Nanobody variants against a DUF4176 protein

A phenylalanine on a strand of the target offered the nanobody both an aromatic ring to lean against and a backbone to pair with. The target was a DUF4176 domain-containing protein from Bacillales. All structures and binding changes described here were computed, and none was checked by experiment.

Target sequence: MNEQFQSRSIDKGNDLLPIGTVLKIDGVEPFIMIYGRKQNQVDGDGKMWDYVGCPYPQGHLSTNTNLFFQHEDIAEVVFKGFETEGELAFRKELDRLLATKDV

Starting nanobody: EVQLVESGGGLVQPGGSLRLSCAASGFTISNSAVGWFRQAPGQEREFVAWIVVEGDMIYYSDSAKGRFTISRDNAKNTVYLQMNSLKPEDTGVYFCAKGRQASVKYITSISWGQGTQVTVSS

Modelled complex:
Amino acid sequence: MNEQFQSRSIDKGNDLLPIGTVLKIDGVEPFIMIYGRKQNQVDGDGKMWDYVGCPYPQGHLSTNTNLFFQHEDIAEVVFKGFETEGELAFRKELDRLLATKDV
Amino acid sequence: EVQLVESGGGLVQPGGSLRLSCAASGFTISNSAVGWFRQAPGQEREFVAWIVVEGDMIYYSDSAKGRFTISRDNAKNTVYLQMNSLKPEDTGVYFCAKGRQASVKYITSISWGQGTQVTVSS
């Protein structure tokens, strides 16, 4: 019984997604590409965002095209970015640094 | 001097439609993020929609998706909000704002208009 040979889908999972990931956010009209992670908005309220993205395929055109969002805002991953040992190590470092609240 | 002048508000029955306009001066909308917010009595301002003409980016709040459409006319330096299927809970003062960086629920506002009243009542 091979009824399970369905079209492939990319599960976003629970871990931070790599730089270069292209995704869809409900209510946002272009696809969004991740180019930054764990960042604050300039002139914002100090809130930490999981991602900063830009429109795809246009890319980063100016600070106006930045979109800040959380992992939970992602509706669909269209293309998962390239993962190397360095990317995975950096992802762990981001988690470790952000878990520290005191000095 | 940056100015944003909203117009097009009014009284409308439930299920009706309104088209709001935001006429901008002192900056070019094609180089900015422009958004709509609304405020019901006793409530905080609530994000509705924004547009970044550069990059063709548009974002709608959950309450606006499927009913409201943001658009622009670069030649008139004007941003529009077409509101369809209006409900009593859409009642409030609608503000246009010029901002910079956006998040899923907000733009970082630099300048506000004075607002236009929208009332949805039978």
């Amino acid at each position: 019984m091979n009824e399970q040979f369905q079209s492939r889908s990319i599960d976003k999972g629970n871990d931070l997604l790599p730089i270069g990931t292209v995704l869809k956010i409900d209510g946002v009209e272009p696809f969004i590409m991740i180019y930054g992670r764990k960042q604050n908005q300039v002139d914002g309220d100090g809130k930490m965002w999981d991602y900063v993205g830009c429109p795809y395929p246009q890319g980063h055109l100016s600070t106006n095209t930045n979109l800040f969002f959380q992992h939970e805002d992602i509706a669909e991953v269209v293309f998962k970015g390239f993962e190397t040992e360095g990317e995975l190590a950096f992802r762990k470092e981001l988690d470790r640094l952000l878990a520290t609240k005191d000095v | 001097e940056v100015q944003l002048v909203e117009s097009g508000g009014g009284l409308v029955q439930p299920g009706g439609s309104l088209r709001l306009s935001c006429a901008a001066s002192g900056f070019t909308i094609s180089n900015s993020a422009v958004g709509w917010f609304r405020q019901a009595p006793g409530q905080e301002r609530e994000f509705v929609a924004w547009i970044v003409v550069e990059g063709d980016m548009i974002y709608y709040s959950d309450s606006a998706k499927g009913r409201f459409t943001i658009s622009r006319d670069n030649a008139k330096n004007t941003v529009y909000l077409q509101m369809n299927s209006l409900k009593p809970e859409d009642t409030g003062v609608y503000f246009c704002a010029k901002g910079r960086q956006a998040s899923v629920k907000y733009i970082t506002s630099i300048s506000w208009g004075q607002g236009t009243q929208v009332t949805v009542s039978s």

Numbering ran sequentially along each chain and followed no antibody scheme. In the starting model, the binder's CDR3 lay along that phenylalanine, target F68, while CDR2 bridged the target loops around E29 and N64. Each round made replacements in the template, meaning the best nanobody so far, and they were carried forward only if predicted binding improved.

Round 1. G55→V added a side chain to a CDR2 glycine that made a backbone hydrogen bond with target Q58. The variant was predicted to keep roughly the affinity of the template, which stayed unchanged. Valine preserved the bond and reached target P55, Q58, L61 and T65. There seemed to be room for a small branched group, but no net reward for filling it.

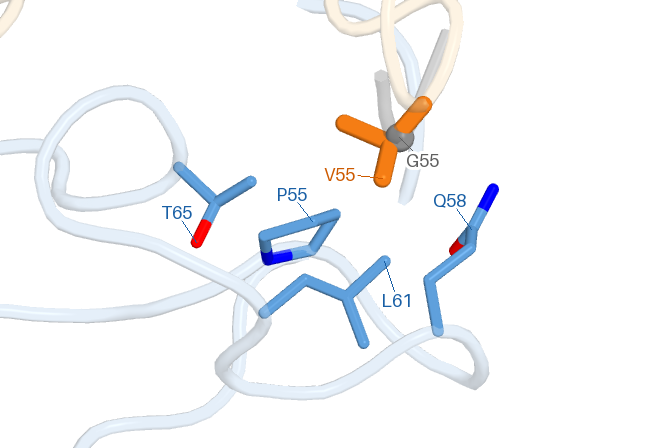
G55→V near target P55, Q58, L61 and T65, with the old residue in gray, the new one in orange and target residues in blue. Throughout, dashed lines are the polar contacts of just the one model drawn; the text follows the consensus of the predictions, so the two can differ.

Round 2. E54→I replaced a CDR2 glutamate that rested against target L61 and hydrogen-bonded to target S62. With this replacement in the template, predicted binding was greatly weakened. No reliable bound arrangement emerged. Isoleucine has no polar side-chain atoms, so losing the bond to S62 was a plausible cause.

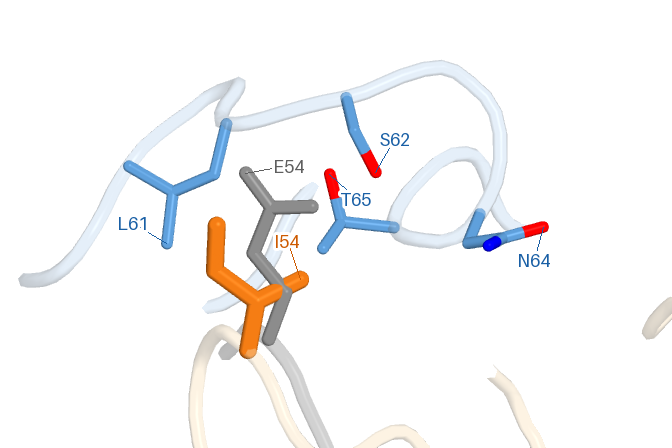
E54→I beside target L61, S62, N64 and T65.

Round 3. G55→Y put an aromatic ring on the glycine whose backbone bonded to target Q58. Against the target, this made for a far worse predicted binder. The complex could not be modelled with confidence. Since valine had been tolerated, the trouble probably lay in the bulk of tyrosine more than in any strict need for glycine.

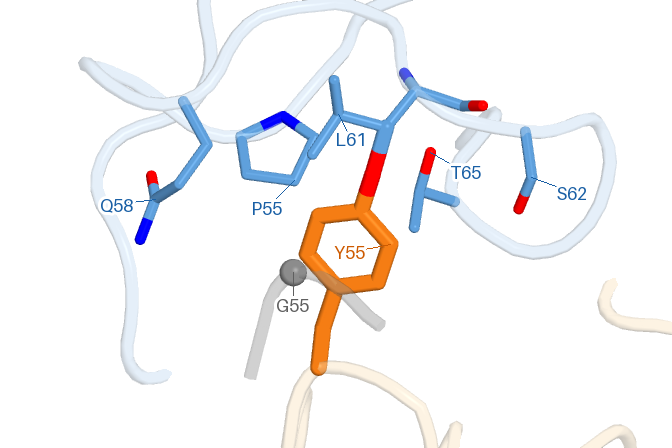
G55→Y with target P55, Q58, L61, S62 and T65.

Round 4. R100→P + A102→G changed CDR3, where R100 formed a salt bridge with target D43 and A102 paired its backbone with target F68. On this prediction, the pair would make binding much weaker. The variant had no dependable placement. Proline removed a charge and restricted the backbone, while glycine loosened it; either might have upset the loop, and their effects could not be separated.

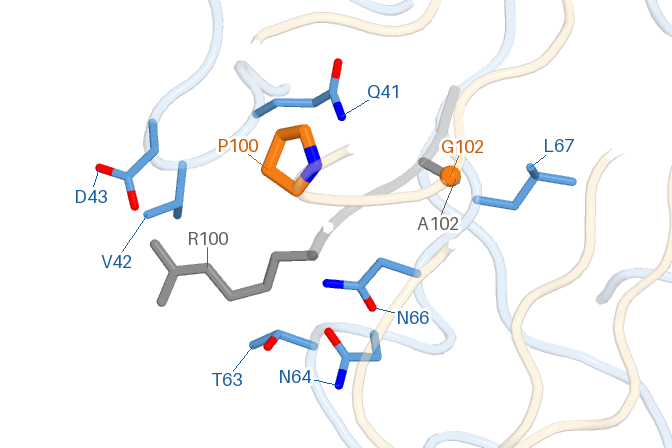
R100→P + A102→G near target Q41, D43, N64 and L67.

Round 5. E54→H exchanged the glutamate contacting target L61 and S62 for a polar ring. The variant was predicted to lose affinity, though less severely than with isoleucine. Its position on the target remained uncertain. Histidine can form hydrogen bonds, but presumably could not match the reach or charge of glutamate.

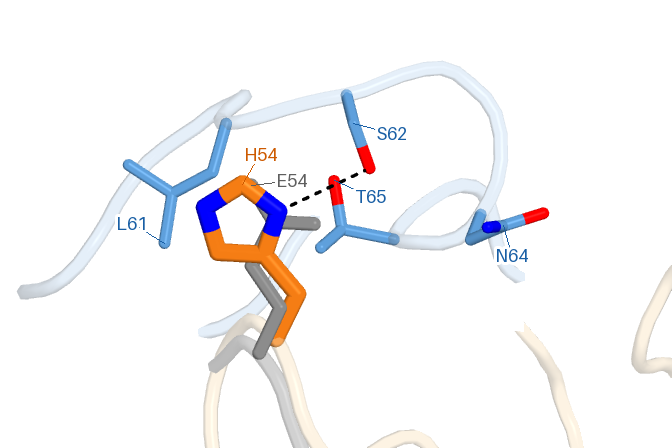
E54→H alongside target L61, S62, N64 and T65.

Round 6. A102→V enlarged the CDR3 alanine that shared a backbone hydrogen bond with target F68. Once it was introduced, predicted binding improved, and the variant became the template. Valine kept the bond and added contact with target L67. Elsewhere, binder V52 reached target T65 and binder Q101 reached target Q41. The likely benefit was extra nonpolar packing beside an intact backbone pairing.

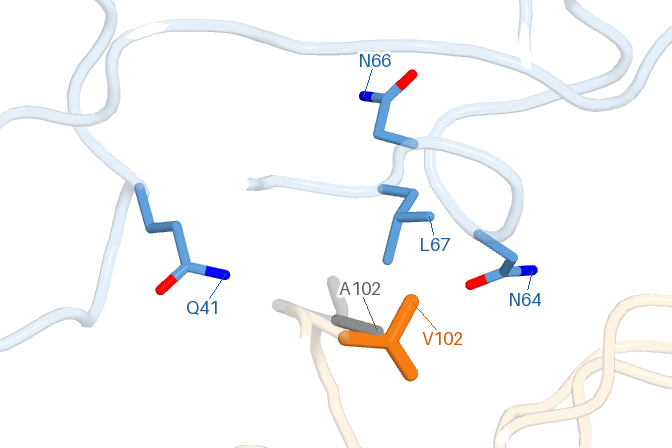
A102→V with target Q41, N64, N66 and L67.

Round 7. I58→L + S103→F altered both CDR2 and CDR3. Binder I58 had touched target E29 and paired with its backbone, while binder S103 sat against target W49 and F68. Together they made for a far worse binder in the prediction, with no trustworthy bound structure. Phenylalanine may have crowded the space beside those rings, but the leucine could not be cleared of blame.

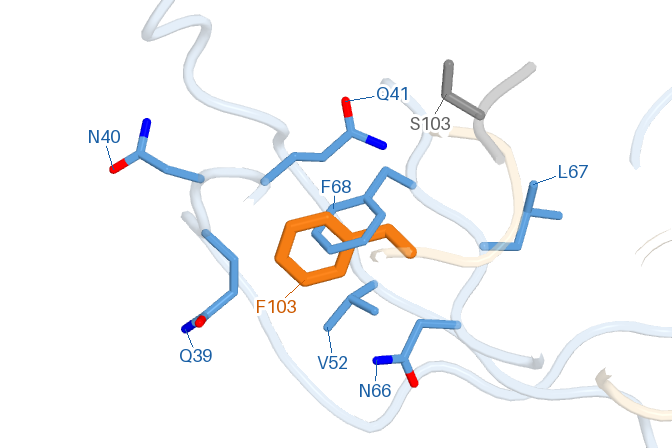
S103→F, with the variant laid onto the earlier design's pose, near target Q41, N66, L67 and F68.

Round 8. V104→N replaced a CDR3 valine that nestled against target I25, F69 and D73 and bonded to the backbone of target F68. By the calculation, this would make binding much weaker. No convincing complex was obtained. Asparagine is close to valine in size, which suggested that its polar amide was unwelcome beside the hydrophobic I25 and F69.

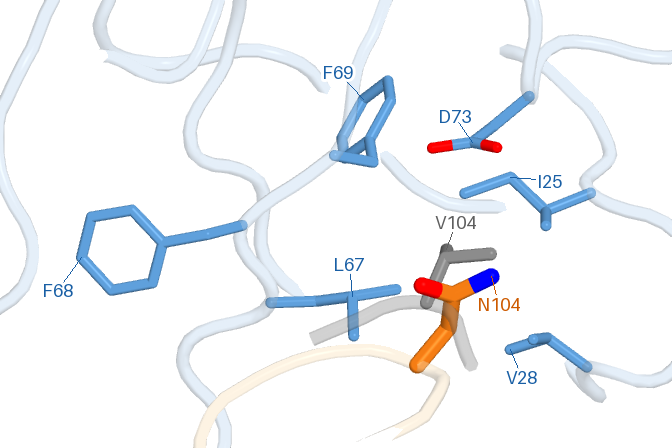
V104→N among target I25, V28, F68, F69 and D73.

Round 9. G55→L + D56→G changed adjacent CDR2 residues, the first bonded through its backbone to target Q58 and the second only grazing target P30 and Q58. The variant was expected to lose a great deal of affinity. It could not be placed reliably. Leucine may have exceeded the room available at position 55, although trading the aspartate for a flexible glycine could also have unsettled the turn.

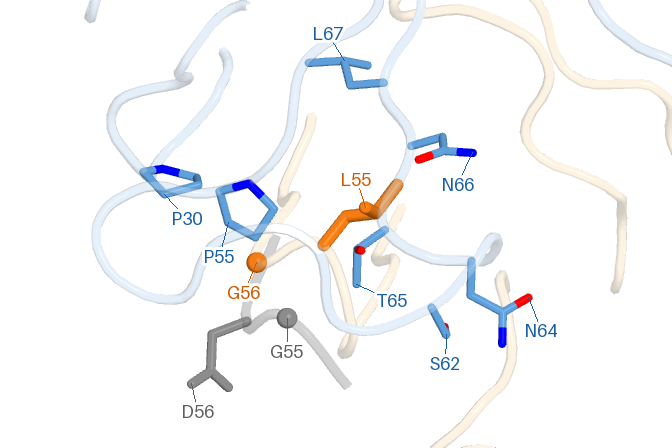
G55→L + D56→G, superimposed on the earlier design's pose, near target P30, P55, S62 and T65.

Round 10. S103→N lengthened the CDR3 serine lying against target W49 and F68. When it entered the template, computed binding was weakened. Asparagine still met both rings, and binder Y59 and V102 gained contacts with target L67 and Q41. However, binder W50, V52 and Y59 lost touch with target L67, T65 and G27, respectively. The larger side chain may have nudged the nanobody enough to disturb CDR2.

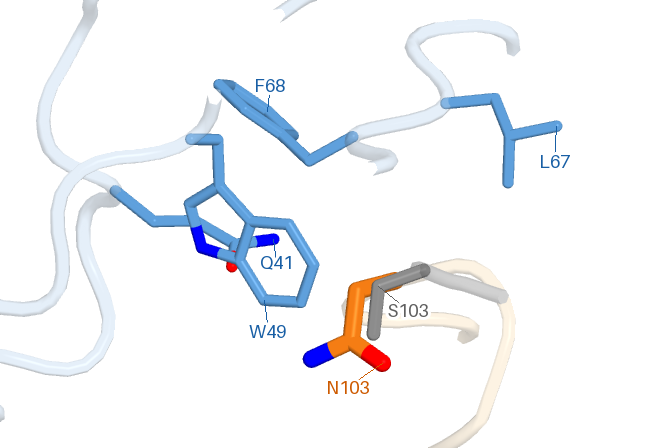
S103→N beside target Q41, W49, L67 and F68.

Round 11. V102→S put a small hydroxyl side chain where valine touched target L67 and paired with target F68. The result was a worse predicted binder. Serine lost both interactions and made a backbone hydrogen bond to target Q41, while CDR2 contacts shifted as in round 10. A new salt bridge from binder K105 to target D73 apparently did not repay the lost packing and pairing.

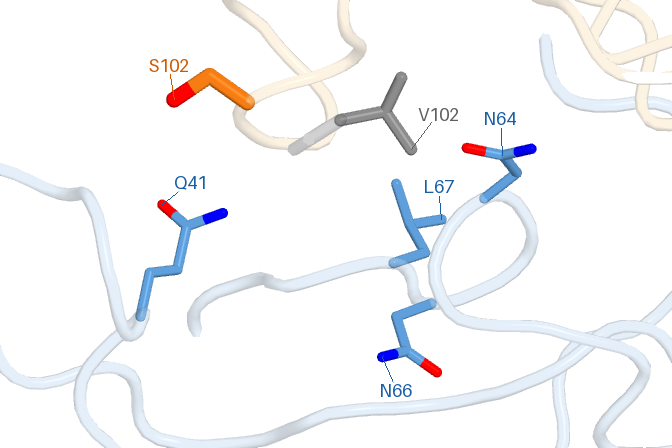
V102→S near target Q41, N64, N66 and L67.

Round 12. V102→L placed a longer hydrophobic side chain at the same contact with target L67 and F68. On this prediction, binding would be far weaker. The model offered no firm arrangement to inspect. Hydrophobicity alone seemed insufficient: valine is more compact and branches next to the backbone, which tends to favor the extended shape needed for strand pairing.

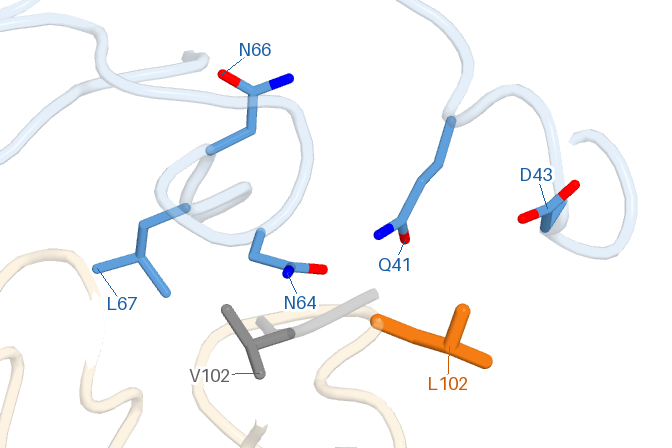
V102→L with target Q41, D43, N64, N66 and L67.

Round 13. A33→I + I58→T changed a CDR1 alanine with no lasting target contact and the CDR2 isoleucine lying along target E29. The variant was predicted to gain affinity and became the template. I33 now reached target N64, while T58 kept the backbone bond to E29 but gave up the packing. The added CDR1 contact, a more polar neighbor for the glutamate, or both might have helped; neither replacement was tested alone.

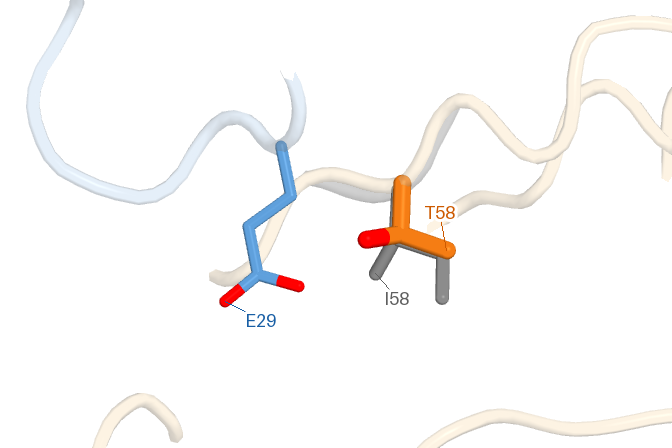
I58→T beside target E29.

Round 14. S32→T added a methyl group to a CDR1 serine that only brushed target N64. With it in place, predicted binding was essentially unchanged, and the template kept its serine. Threonine made the same marginal contact, suggesting that this position lay too near the rim for a small addition to matter.

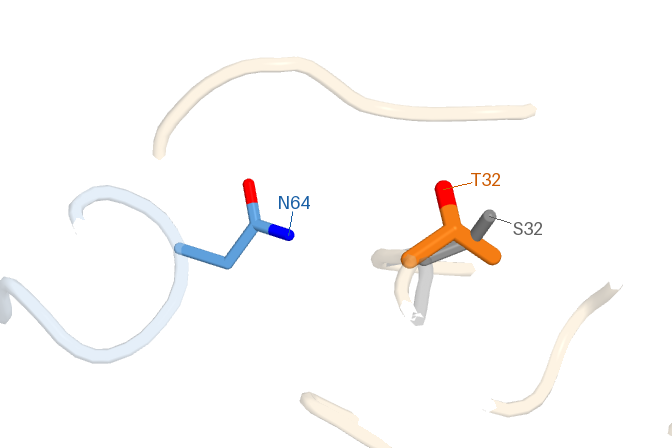
S32→T near target N64.

Round 15. I33→V shortened the CDR1 isoleucine resting on target N64. This made for about the same predicted binder, so isoleucine stayed. Valine scarcely reached N64, and binder V104 lost contact with target F69, but binder Q101 met target F68 and binder S109 hydrogen-bonded to target D43. Either these shifts balanced out, or close packing by position 33 mattered little.

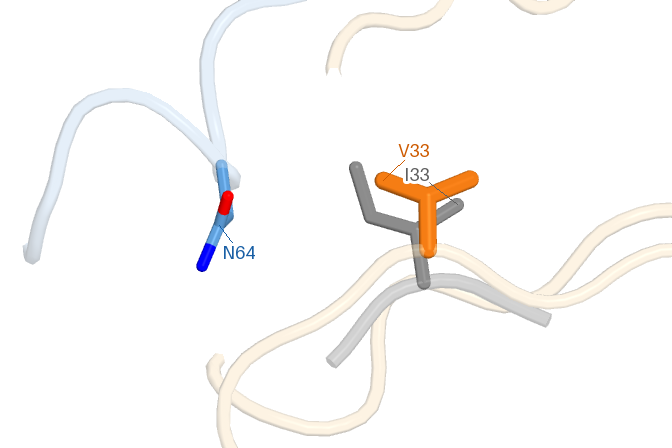
I33→V next to target N64.

Round 16. Y106→G removed the ring from a CDR3 tyrosine that had no persistent contact with the target. By the calculation, this would make binding stronger, and the variant became the template. Glycine also stayed clear of the target. However, binder K65 reached target G27, binder K105 met target W49, and binder Q101 bonded to the backbone of target D43. The effect appeared indirect, perhaps because a smaller, more flexible residue let CDR3 settle closer.

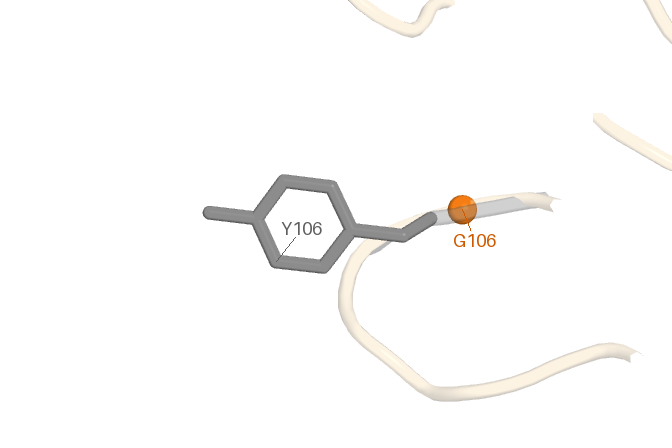
Y106→G, with no target residue close enough to be drawn.

Round 17. E54→Y replaced the CDR2 glutamate, which in this template hydrogen-bonded to target S62 and N64. The variant was predicted to lose affinity. Tyrosine lay against target L61 but made neither bond, and binder Q101 and T108 lost their links to target D43. Together with isoleucine and histidine, this suggested that the carboxylate suited this polar loop better than added bulk did.

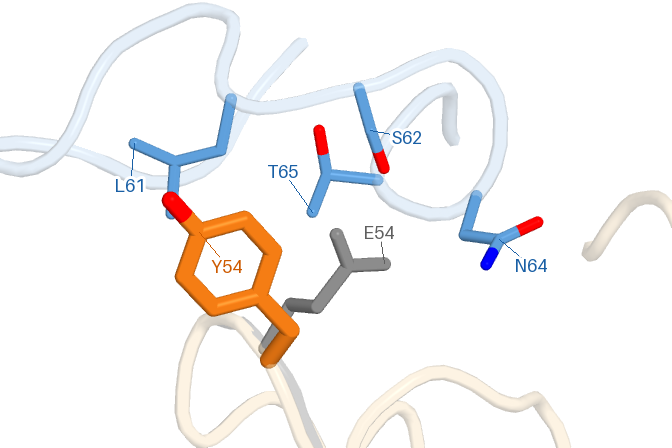
E54→Y with target L61, S62, N64 and T65.

Round 18. T108→S removed a methyl group from a CDR3 threonine that leaned on target D43. On its introduction, modelled binding was weakened. Serine held no stable contact, binder S109 no longer lay against D43, and binder Q101 lost its bond to that residue's backbone. The branched threonine probably helped hold this part of CDR3 against the target loop.

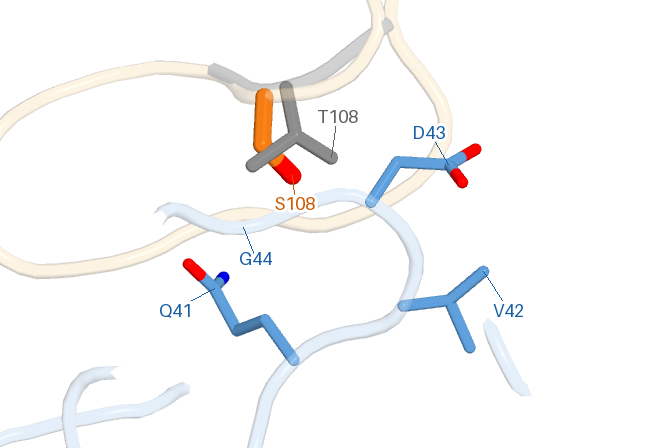
T108→S near target Q41, V42, D43 and G44.

Round 19. V104→K introduced a positive charge where valine now touched target I25, W49, F69 and D73 and paired with target F68. Against the target, this made for a far worse predicted binder. Lysine kept the backbone bond, still touched I25 and formed a salt bridge with D73. It lost W49 and F69, however, and binder Q101 lost its bond to target D43. As with asparagine, a polar group seemed a poor trade for compact hydrophobic packing.

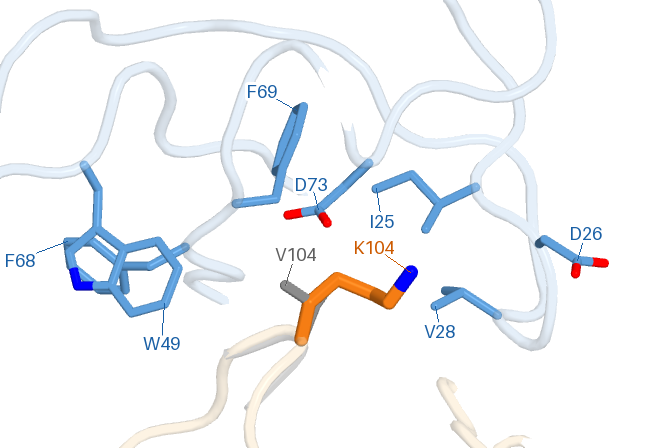
V104→K among target I25, W49, F68, F69 and D73.

The best design overall was the template from round 16, carrying A33→I + I58→T + A102→V + Y106→G. It was predicted to bind far better than the starting nanobody, and its interface was modelled with moderate confidence.

Final nanobody: EVQLVESGGGLVQPGGSLRLSCAASGFTISNSIVGWFRQAPGQEREFVAWIVVEGDMTYYSDSAKGRFTISRDNAKNTVYLQMNSLKPEDTGVYFCAKGRQVSVKGITSISWGQGTQVTVSS

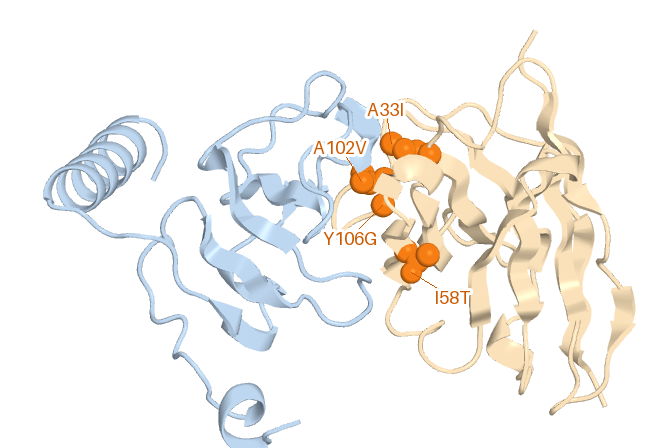
The whole final complex, with the target in pale blue, the binder in pale orange and the side chains that differ from the start as orange spheres.

The predictions favored a CDR3 that paired its backbone with target F68 and presented compact side chains along that strand. Valine did best at binder position 102, against target L67, and at position 104, among target I25, W49 and F69, with a small serine between them. Binder R100, Q101, T108 and S109 held the target loop around D43, where threonine was preferred to serine at position 108. Glycine was preferred to tyrosine at binder position 106, apparently through its effect on the rest of the loop.

In CDR2, the predictions favored glutamate at position 54 for hydrogen bonds to target S62 and N64, and glycine or valine at position 55. Binder W50, V52 and M57 covered the target surface around T65 and L67, though they were never varied, and the backbones of binder T58 and Y60 paired with target E29 and G27. CDR1 accepted serine or threonine at position 32 and isoleucine or valine at position 33. The replacements to avoid, on these predictions, were those that removed the carboxylate at binder position 54, added a large ring at 55, lengthened 103, put leucine or serine at 102, or made 104 polar, even in exchange for a salt bridge.